# Refining a minibinder against TusB

A tyrosine on one helix of TusB, the bacterial sulfurtransferase complex subunit, marked the site studied here. It offered a broad aromatic ring amid hydrophobic side chains and several acidic ones. The binder was a 71-residue minibinder.

Target sequence: MLHTVNKSPFLNQTLKHCLGRIQSGDSVLLLEDGVYAALSSQPWAMLMNPSHQYYAIKADVEARGLGEDKLLSHITLIDYEQFVELSTEHSTVQSWY

Starting binder: GIEFYVELIDKSEKLGEYQRFSLIIEKKEDGELVDVGSFNLLFKSEEEAIKLAEKWAKALKNAKPVKLEKQ

Modelled complex:
Amino acid sequence: MLHTVNKSPFLNQTLKHCLGRIQSGDSVLLLEDGVYAALSSQPWAMLMNPSHQYYAIKADVEARGLGEDKLLSHITLIDYEQFVELSTEHSTVQSWY
Amino acid sequence: GIEFYVELIDKSEKLGEYQRFSLIIEKKEDGELVDVGSFNLLFKSEEEAIKLAEKWAKALKNAKPVKLEKQ
Repeated sequence: MLHTVNKSPFLNQTLKHCLGRIQSGDSVLLLEDGVYAALSSQPWAMLMNPSHQYYAIKADVEARGLGEDKLLSHITLIDYEQFVELSTEHSTVQSWY
Repeated sequence: GIEFYVELIDKSEKLGEYQRFSLIIEKKEDGELVDVGSFNLLFKSEEEAIKLAEKWAKALKNAKPVKLEKQ
């Protein structure tokens, strides 16, 4: 299953709820304000178990001025074309709001 | 059968050098239209946005041509 998270962890518990339901083989995509979850110096970094695959949208990261050096090293930055590919590799896409 | 519709909406908004779009994916099953997903996307041009929406439509079975709207 591909989980998408579009809410900032600074303002919302959406990421925490998603991570509470994530299973083996699932992936997480951070998009829109959800890309703030990729920041390495924040408490929620400890919740992001490296045994799962984590992605963030490049355009959303760039638009918010987030430098790659400030992001968790196990977050993979992808473009929208890679998002399309990722969505086809999973049987289900679950959006968390 | 199942048909998919991909709609691209130009929000007429800018975020720095980016232009804001919404991508809406709908499924028509047995004559009933059901919303499948909606994403806010950032592109530097309308051309890039249309190109991605077409890629998304091609990844869906039996998708209709992309519909572009402006707000």

All structures and outcomes below came from computation, and none was confirmed by experiment.

At the start, the binder's fourth strand ran across the site, with N40 and L42 making backbone hydrogen bonds to target E32 and Y80. Binder L41, F43 and L52 surrounded that tyrosine, while L15 and Y18 reached target A63 from other strands. Each variant was built from, and compared with, the best design so far, called the template.

## 1. L42H

L42H was predicted to make the binder hold the target less well. On the fourth strand, histidine kept the backbone hydrogen bond to target Y80 but gave up leucine's contact with target A59. Binder Y18 also lost its hold on target A59, E62 and A63.

New contacts, from binder R20 to target E32 and binder L52 to target V84, did not compensate. A polar ring probably suited this small hydrophobic patch poorly.

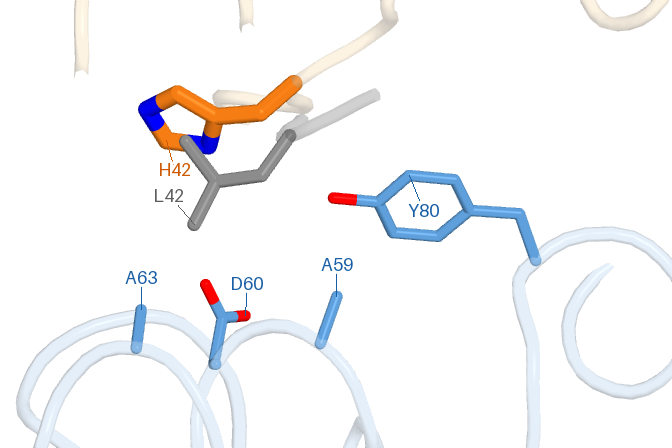
L42H near target A59, D60, A63 and Y80, with the old side chain in gray, the new one in orange and target residues in blue. Throughout, dashed lines are the polar contacts of just the one model drawn; the discussion ignores those that don't recur across predictions.

## 2. L41E/L42E/L52I/A59R

Frankly, L41E/L42E/L52I/A59R looked like a large step backward in predicted binding. The variant could not be placed reliably on the target. Glutamates had replaced leucines lying against target Y80 and A59, and burying charge is costly. The helix replacements, at binder positions 52 and 59, came along with them, so the cause was not isolated.

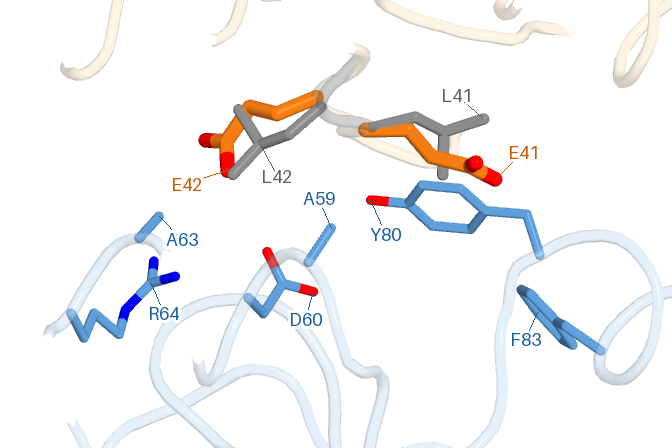
L42E and L41E, laid onto the earlier design's pose, near target A59, D60, A63, R64, Y80 and F83.

## 3. Y18N

For Y18N, the model expected binding to fall. From the third strand, tyrosine had covered target A59 and A63 and hydrogen-bonded to target E62. Asparagine made no lasting contact, and binder L42 lost target A59 too. The shorter side chain apparently lacked the reach, and positions 18 and 42 seemed to support each other.

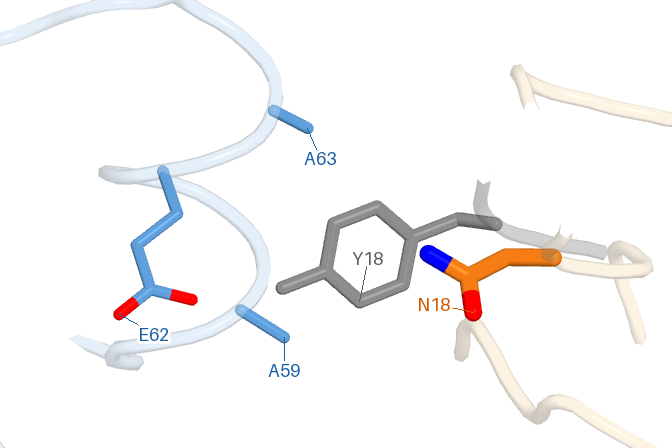
Y18N near target A59, E62 and A63.

## 4. Y18F/L41F/K55S

The Y18F/L41F/K55S variant was predicted to lose much of its affinity. No dependable binding arrangement emerged. The replacements removed the hydroxyl facing target E62, enlarged a side chain against target Y80, and deleted the binder helix's salt bridge to target E81. Any of these could have contributed.

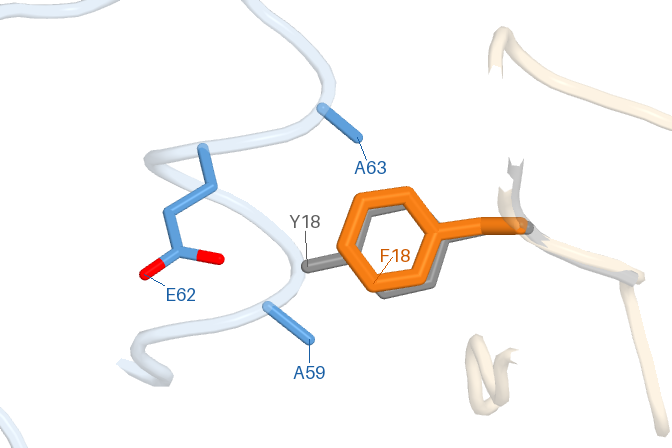
Y18F beside target A59, E62 and A63.

## 5. L42T/F43Y/A59E

It seemed that L42T/F43Y/A59E left predicted affinity far lower. The binder's position was uncertain. Threonine offered less hydrophobic surface to target A59, and tyrosine added a hydroxyl to a ring beside target Y80. Binder A59, which had only grazed target V84 and T88, became acidic near an already acidic site. These effects could not be separated.

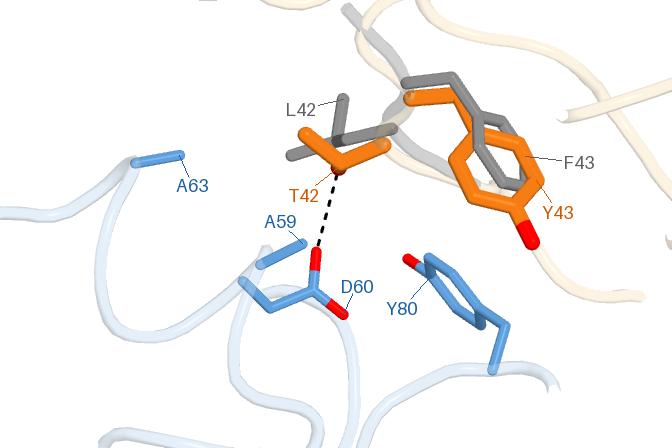
L42T and F43Y near target A59, D60, A63 and Y80.

## 6. L41V

L41V came next, and the result was a looser predicted binder than the template. Valine still touched target Y80, and binder W56 gained target S87, so the contacts did not explain the decline. Perhaps valine filled the space less well.

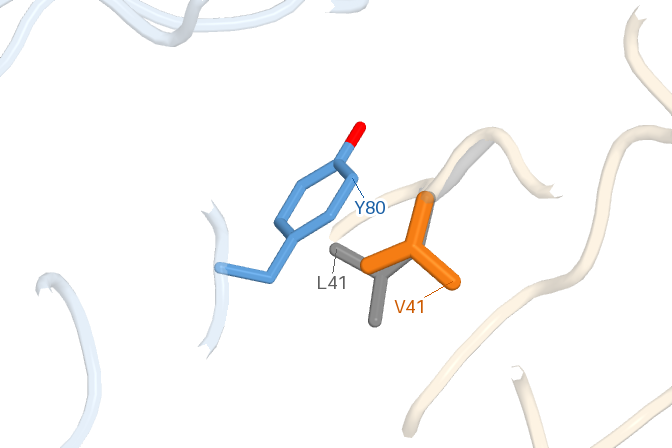
L41V beside target Y80.

## 7. N40R/L41A/F43Y

N40R/L41A/F43Y made the binder much weaker in the prediction. It found no trustworthy placement. Binder N40 had engaged target E32 through both backbone and side chain, while L41 and F43 had lain against target Y80. Arginine might seem a natural partner for glutamate, but any benefit was obscured by the simultaneous changes around the tyrosine.

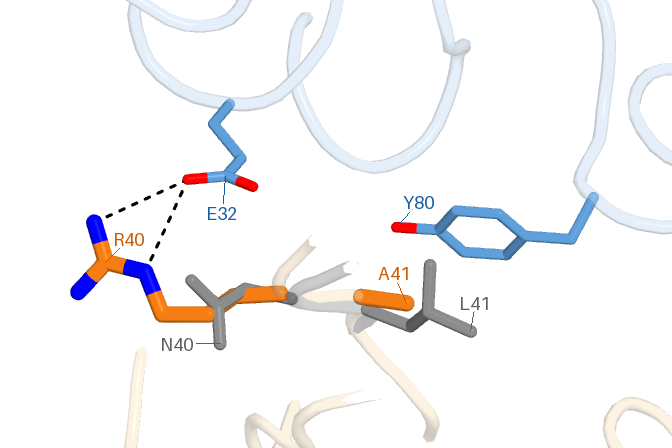
N40R and L41A near target E32 and Y80.

## 8. L41Y

L41Y looked like a step backward for modelled binding. Tyrosine kept target Y80 and added target F83, while binder W56 reached target S87. More contact was therefore not necessarily better contact. With both a smaller and a larger residue faring worse, position 41 probably depended on leucine's shape.

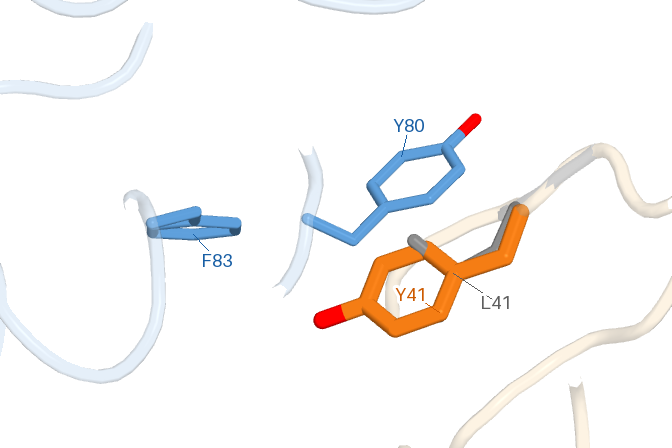
L41Y beside target Y80 and F83.

## 9. L52I

With L52I, binding was expected to rise. This variant became the template. On the binder's helix, isoleucine touched target Y80 and E81 just as leucine had. Binder W56 gained target S87, but that had also happened in weaker variants. The contacts left the improvement unexplained, though isoleucine's different branching may have fitted more snugly.

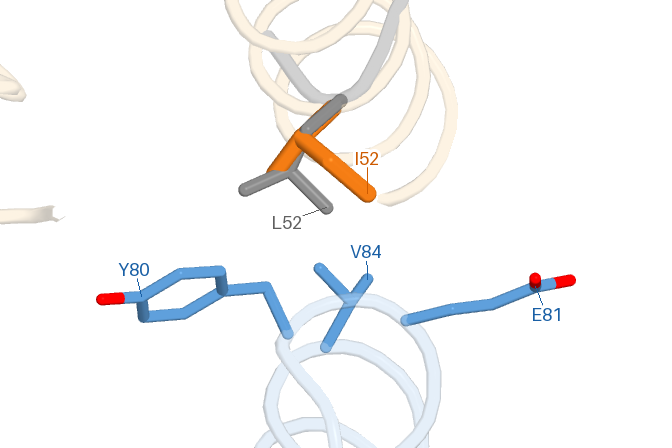
L52I near target Y80, E81 and V84.

## 10. L15F/Y18N/L42F/W56L

The L15F/Y18N/L42F/W56L variant lost a great deal of predicted affinity. Its placement was unresolved. Y18N had already been unfavorable alone, and here bulkier rings also replaced the leucines facing target A63 and A59. On the helix, leucine replaced the tryptophan that had covered target F83, V84 and S87. No single replacement could be blamed.

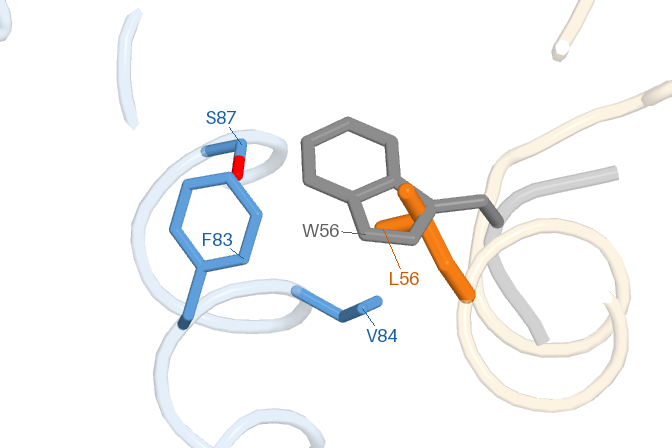
W56L near target F83, V84 and S87.

## 11. G37Q/F39Y/K51R

G37Q/F39Y/K51R appeared to leave predicted affinity higher. All three replacements entered the template. On the fourth strand, glutamine reached target V93, where glycine had made no steady contact, and tyrosine preserved phenylalanine's contacts with target L31 and F83.

On the helix, arginine lay against target E81 and formed a salt bridge that lysine had not. Binder W56 lost target S87. The wider interface plausibly helped, but the credit belonged to the set.

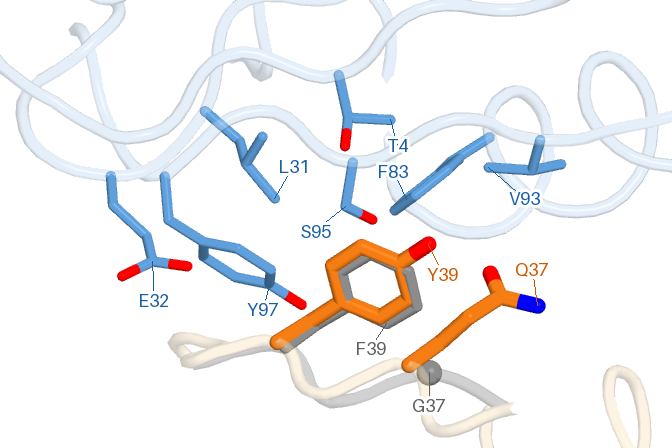
F39Y and G37Q near target T4, L31, E32, F83, V93, S95 and Y97.

## 12. Q37T/N40Q/F43W

Q37T/N40Q/F43W was evaluated next and gave a far looser predicted binder. Threonine lost target V93 and merely brushed target S95. Glutamine at 40 kept the backbone hydrogen bond to target E32 but lost the side-chain one. Tryptophan still met target Y80, and binder L42 gained target D60. Reduced reach at 37 or extra bulk at 43 may have mattered, though neither was tested alone.

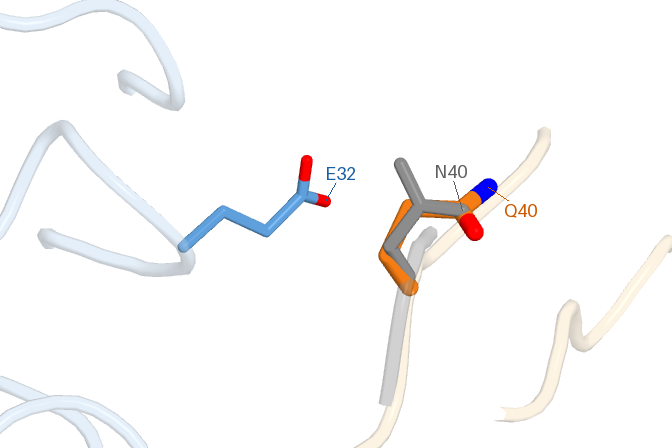
N40Q beside target E32.

## 13. V36I/L41R/L42F/R51H

V36I/L41R/L42F/R51H made the binder far worse in modelled binding. The model could not settle on a complex. V36I altered a position that only skimmed target Y97, whereas the other replacements put charge beside target Y80, added bulk at target A59, and removed an arginine paired with target E81. Their individual costs remained unknown.

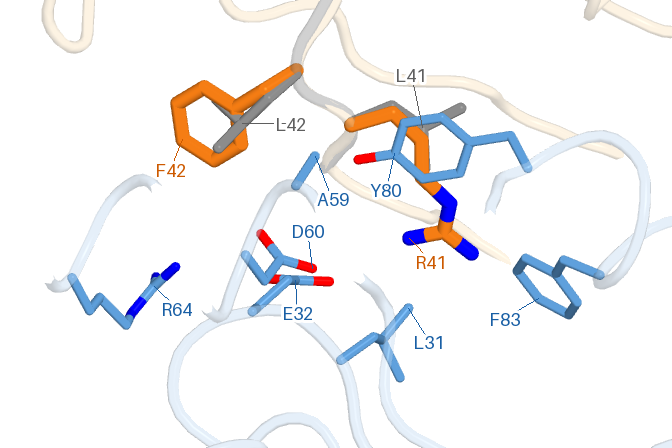
L42F and L41R, laid onto the earlier design's pose, near target L31, E32, A59, D60, R64, Y80 and F83.

## 14. I52H

I52H looked like a major setback for predicted affinity. Histidine still touched target Y80 but lost target E81, and neighboring binder R51 lost its salt bridge to that glutamate. Binder W56 regained target S87. A flat, polar ring probably seated the helix less well than a compact aliphatic side chain.

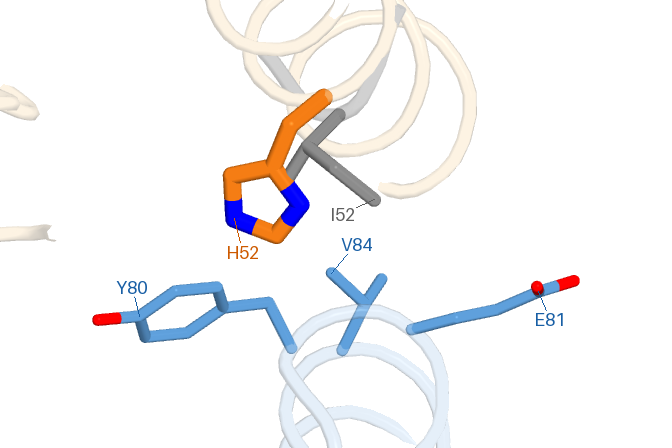
I52H near target Y80, E81 and V84.

## 15. R20V/Q37L/S45T/W56F

For R20V/Q37L/S45T/W56F, the model expected binding to rise. The whole set was carried forward. Leucine kept target V93 and phenylalanine kept target F83 and V84, both offering purely hydrophobic side chains to hydrophobic partners. Binder positions 20, on the third strand, and 45, in a loop, had no steady target contact before or after.

Elsewhere, binder Y39 gained a hydrogen bond to target T4, L42 reached target D60, and K55 reached target V84. Binder N40 lost its side-chain hydrogen bond to target E32, suggesting that this bond was dispensable. The interface may have settled slightly differently, but the responsible replacement was not isolated.

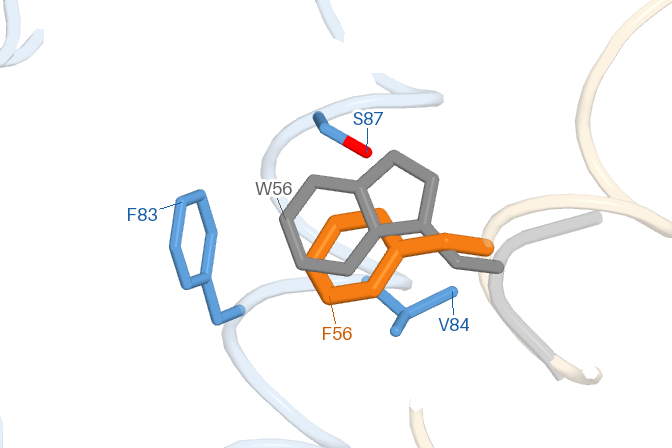
W56F near target F83, V84 and S87.

## 16. Y18W/Y39R/N40H

The Y18W/Y39R/N40H variant was predicted to lose affinity. Tryptophan still covered target A59, E62 and A63 but lost the hydrogen bond to E62. Arginine hydrogen-bonded to target T4 and S95 and touched target L31, yet gave up the close packing against target T4 and F83.

Histidine preserved asparagine's contacts with target E32, while binder L37 lost target V93. Together, the losses apparently outweighed the new polar contact.

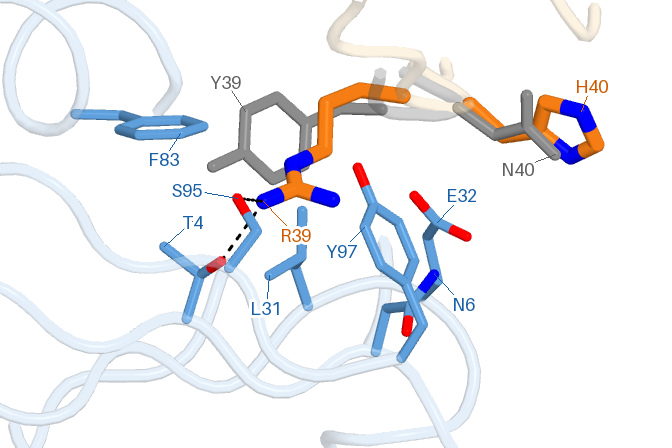
Y39R and N40H near target T4, N6, L31, E32, F83, S95 and Y97.

## 17. L15K

L15K seemed to leave predicted affinity about where it was. The template was retained. From the second strand, lysine kept contact with target A63 and added target R64, bringing two positive charges close together. Extra contact and repulsion may have offset each other.

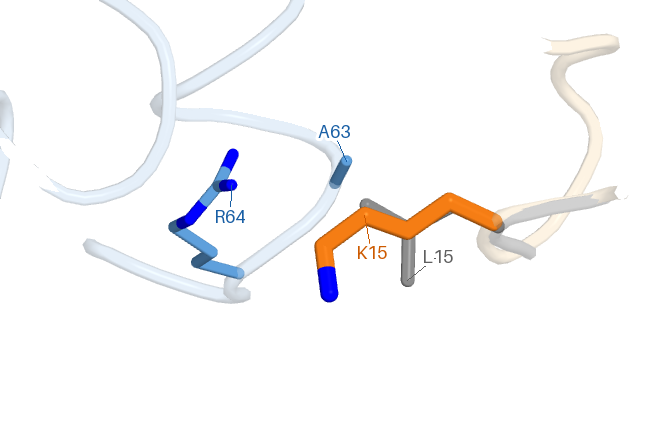
L15K beside target A63 and R64.

## The resulting design and what the target wanted

The best design was variant 15, carrying R20V/G37L/F39Y/S45T/K51R/L52I/W56F relative to the start. Its interface was modelled confidently, and its predicted binding was far better than the starting binder's.

Final binder: GIEFYVELIDKSEKLGEYQVFSLIIEKKEDGELVDVLSYNLLFKTEEEAIRIAEKFAKALKNAKPVKLEKQ

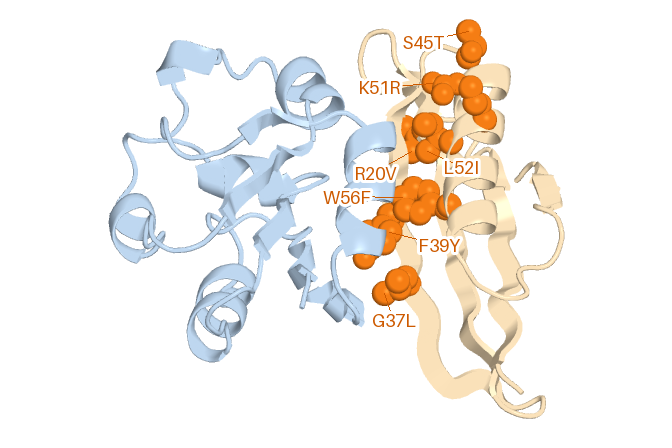
The final complex, with the target in pale blue, the binder in pale orange and side chains that differ from the start as orange spheres.

The predictions favored a fourth strand anchored by backbone hydrogen bonds from binder positions 40 and 42 to target E32 and Y80. Around that tyrosine, the preferred binder residues were leucine at 41 and isoleucine at 52, with phenylalanine retained at 43. Binder L42 and Y18 covered target A59, with Y18 also hydrogen-bonding to target E62. Position 15 tolerated leucine or lysine.

Other favored features had support only in combination: binder L37 against target V93, Y39 spanning target T4, L31 and F83, and F56 against target F83 and V84. Binder R51 joined the original K55 in pairing with target E81.

The predictions argued against shortening binder Y18, resizing L41, or placing histidine at 42 or 52. Multiple replacements that put charge at binder positions 41 or 42 also fared badly. Above all, the modelled site favored well-fitted hydrophobic side chains around target Y80, with positive charge directed toward its neighbor E81.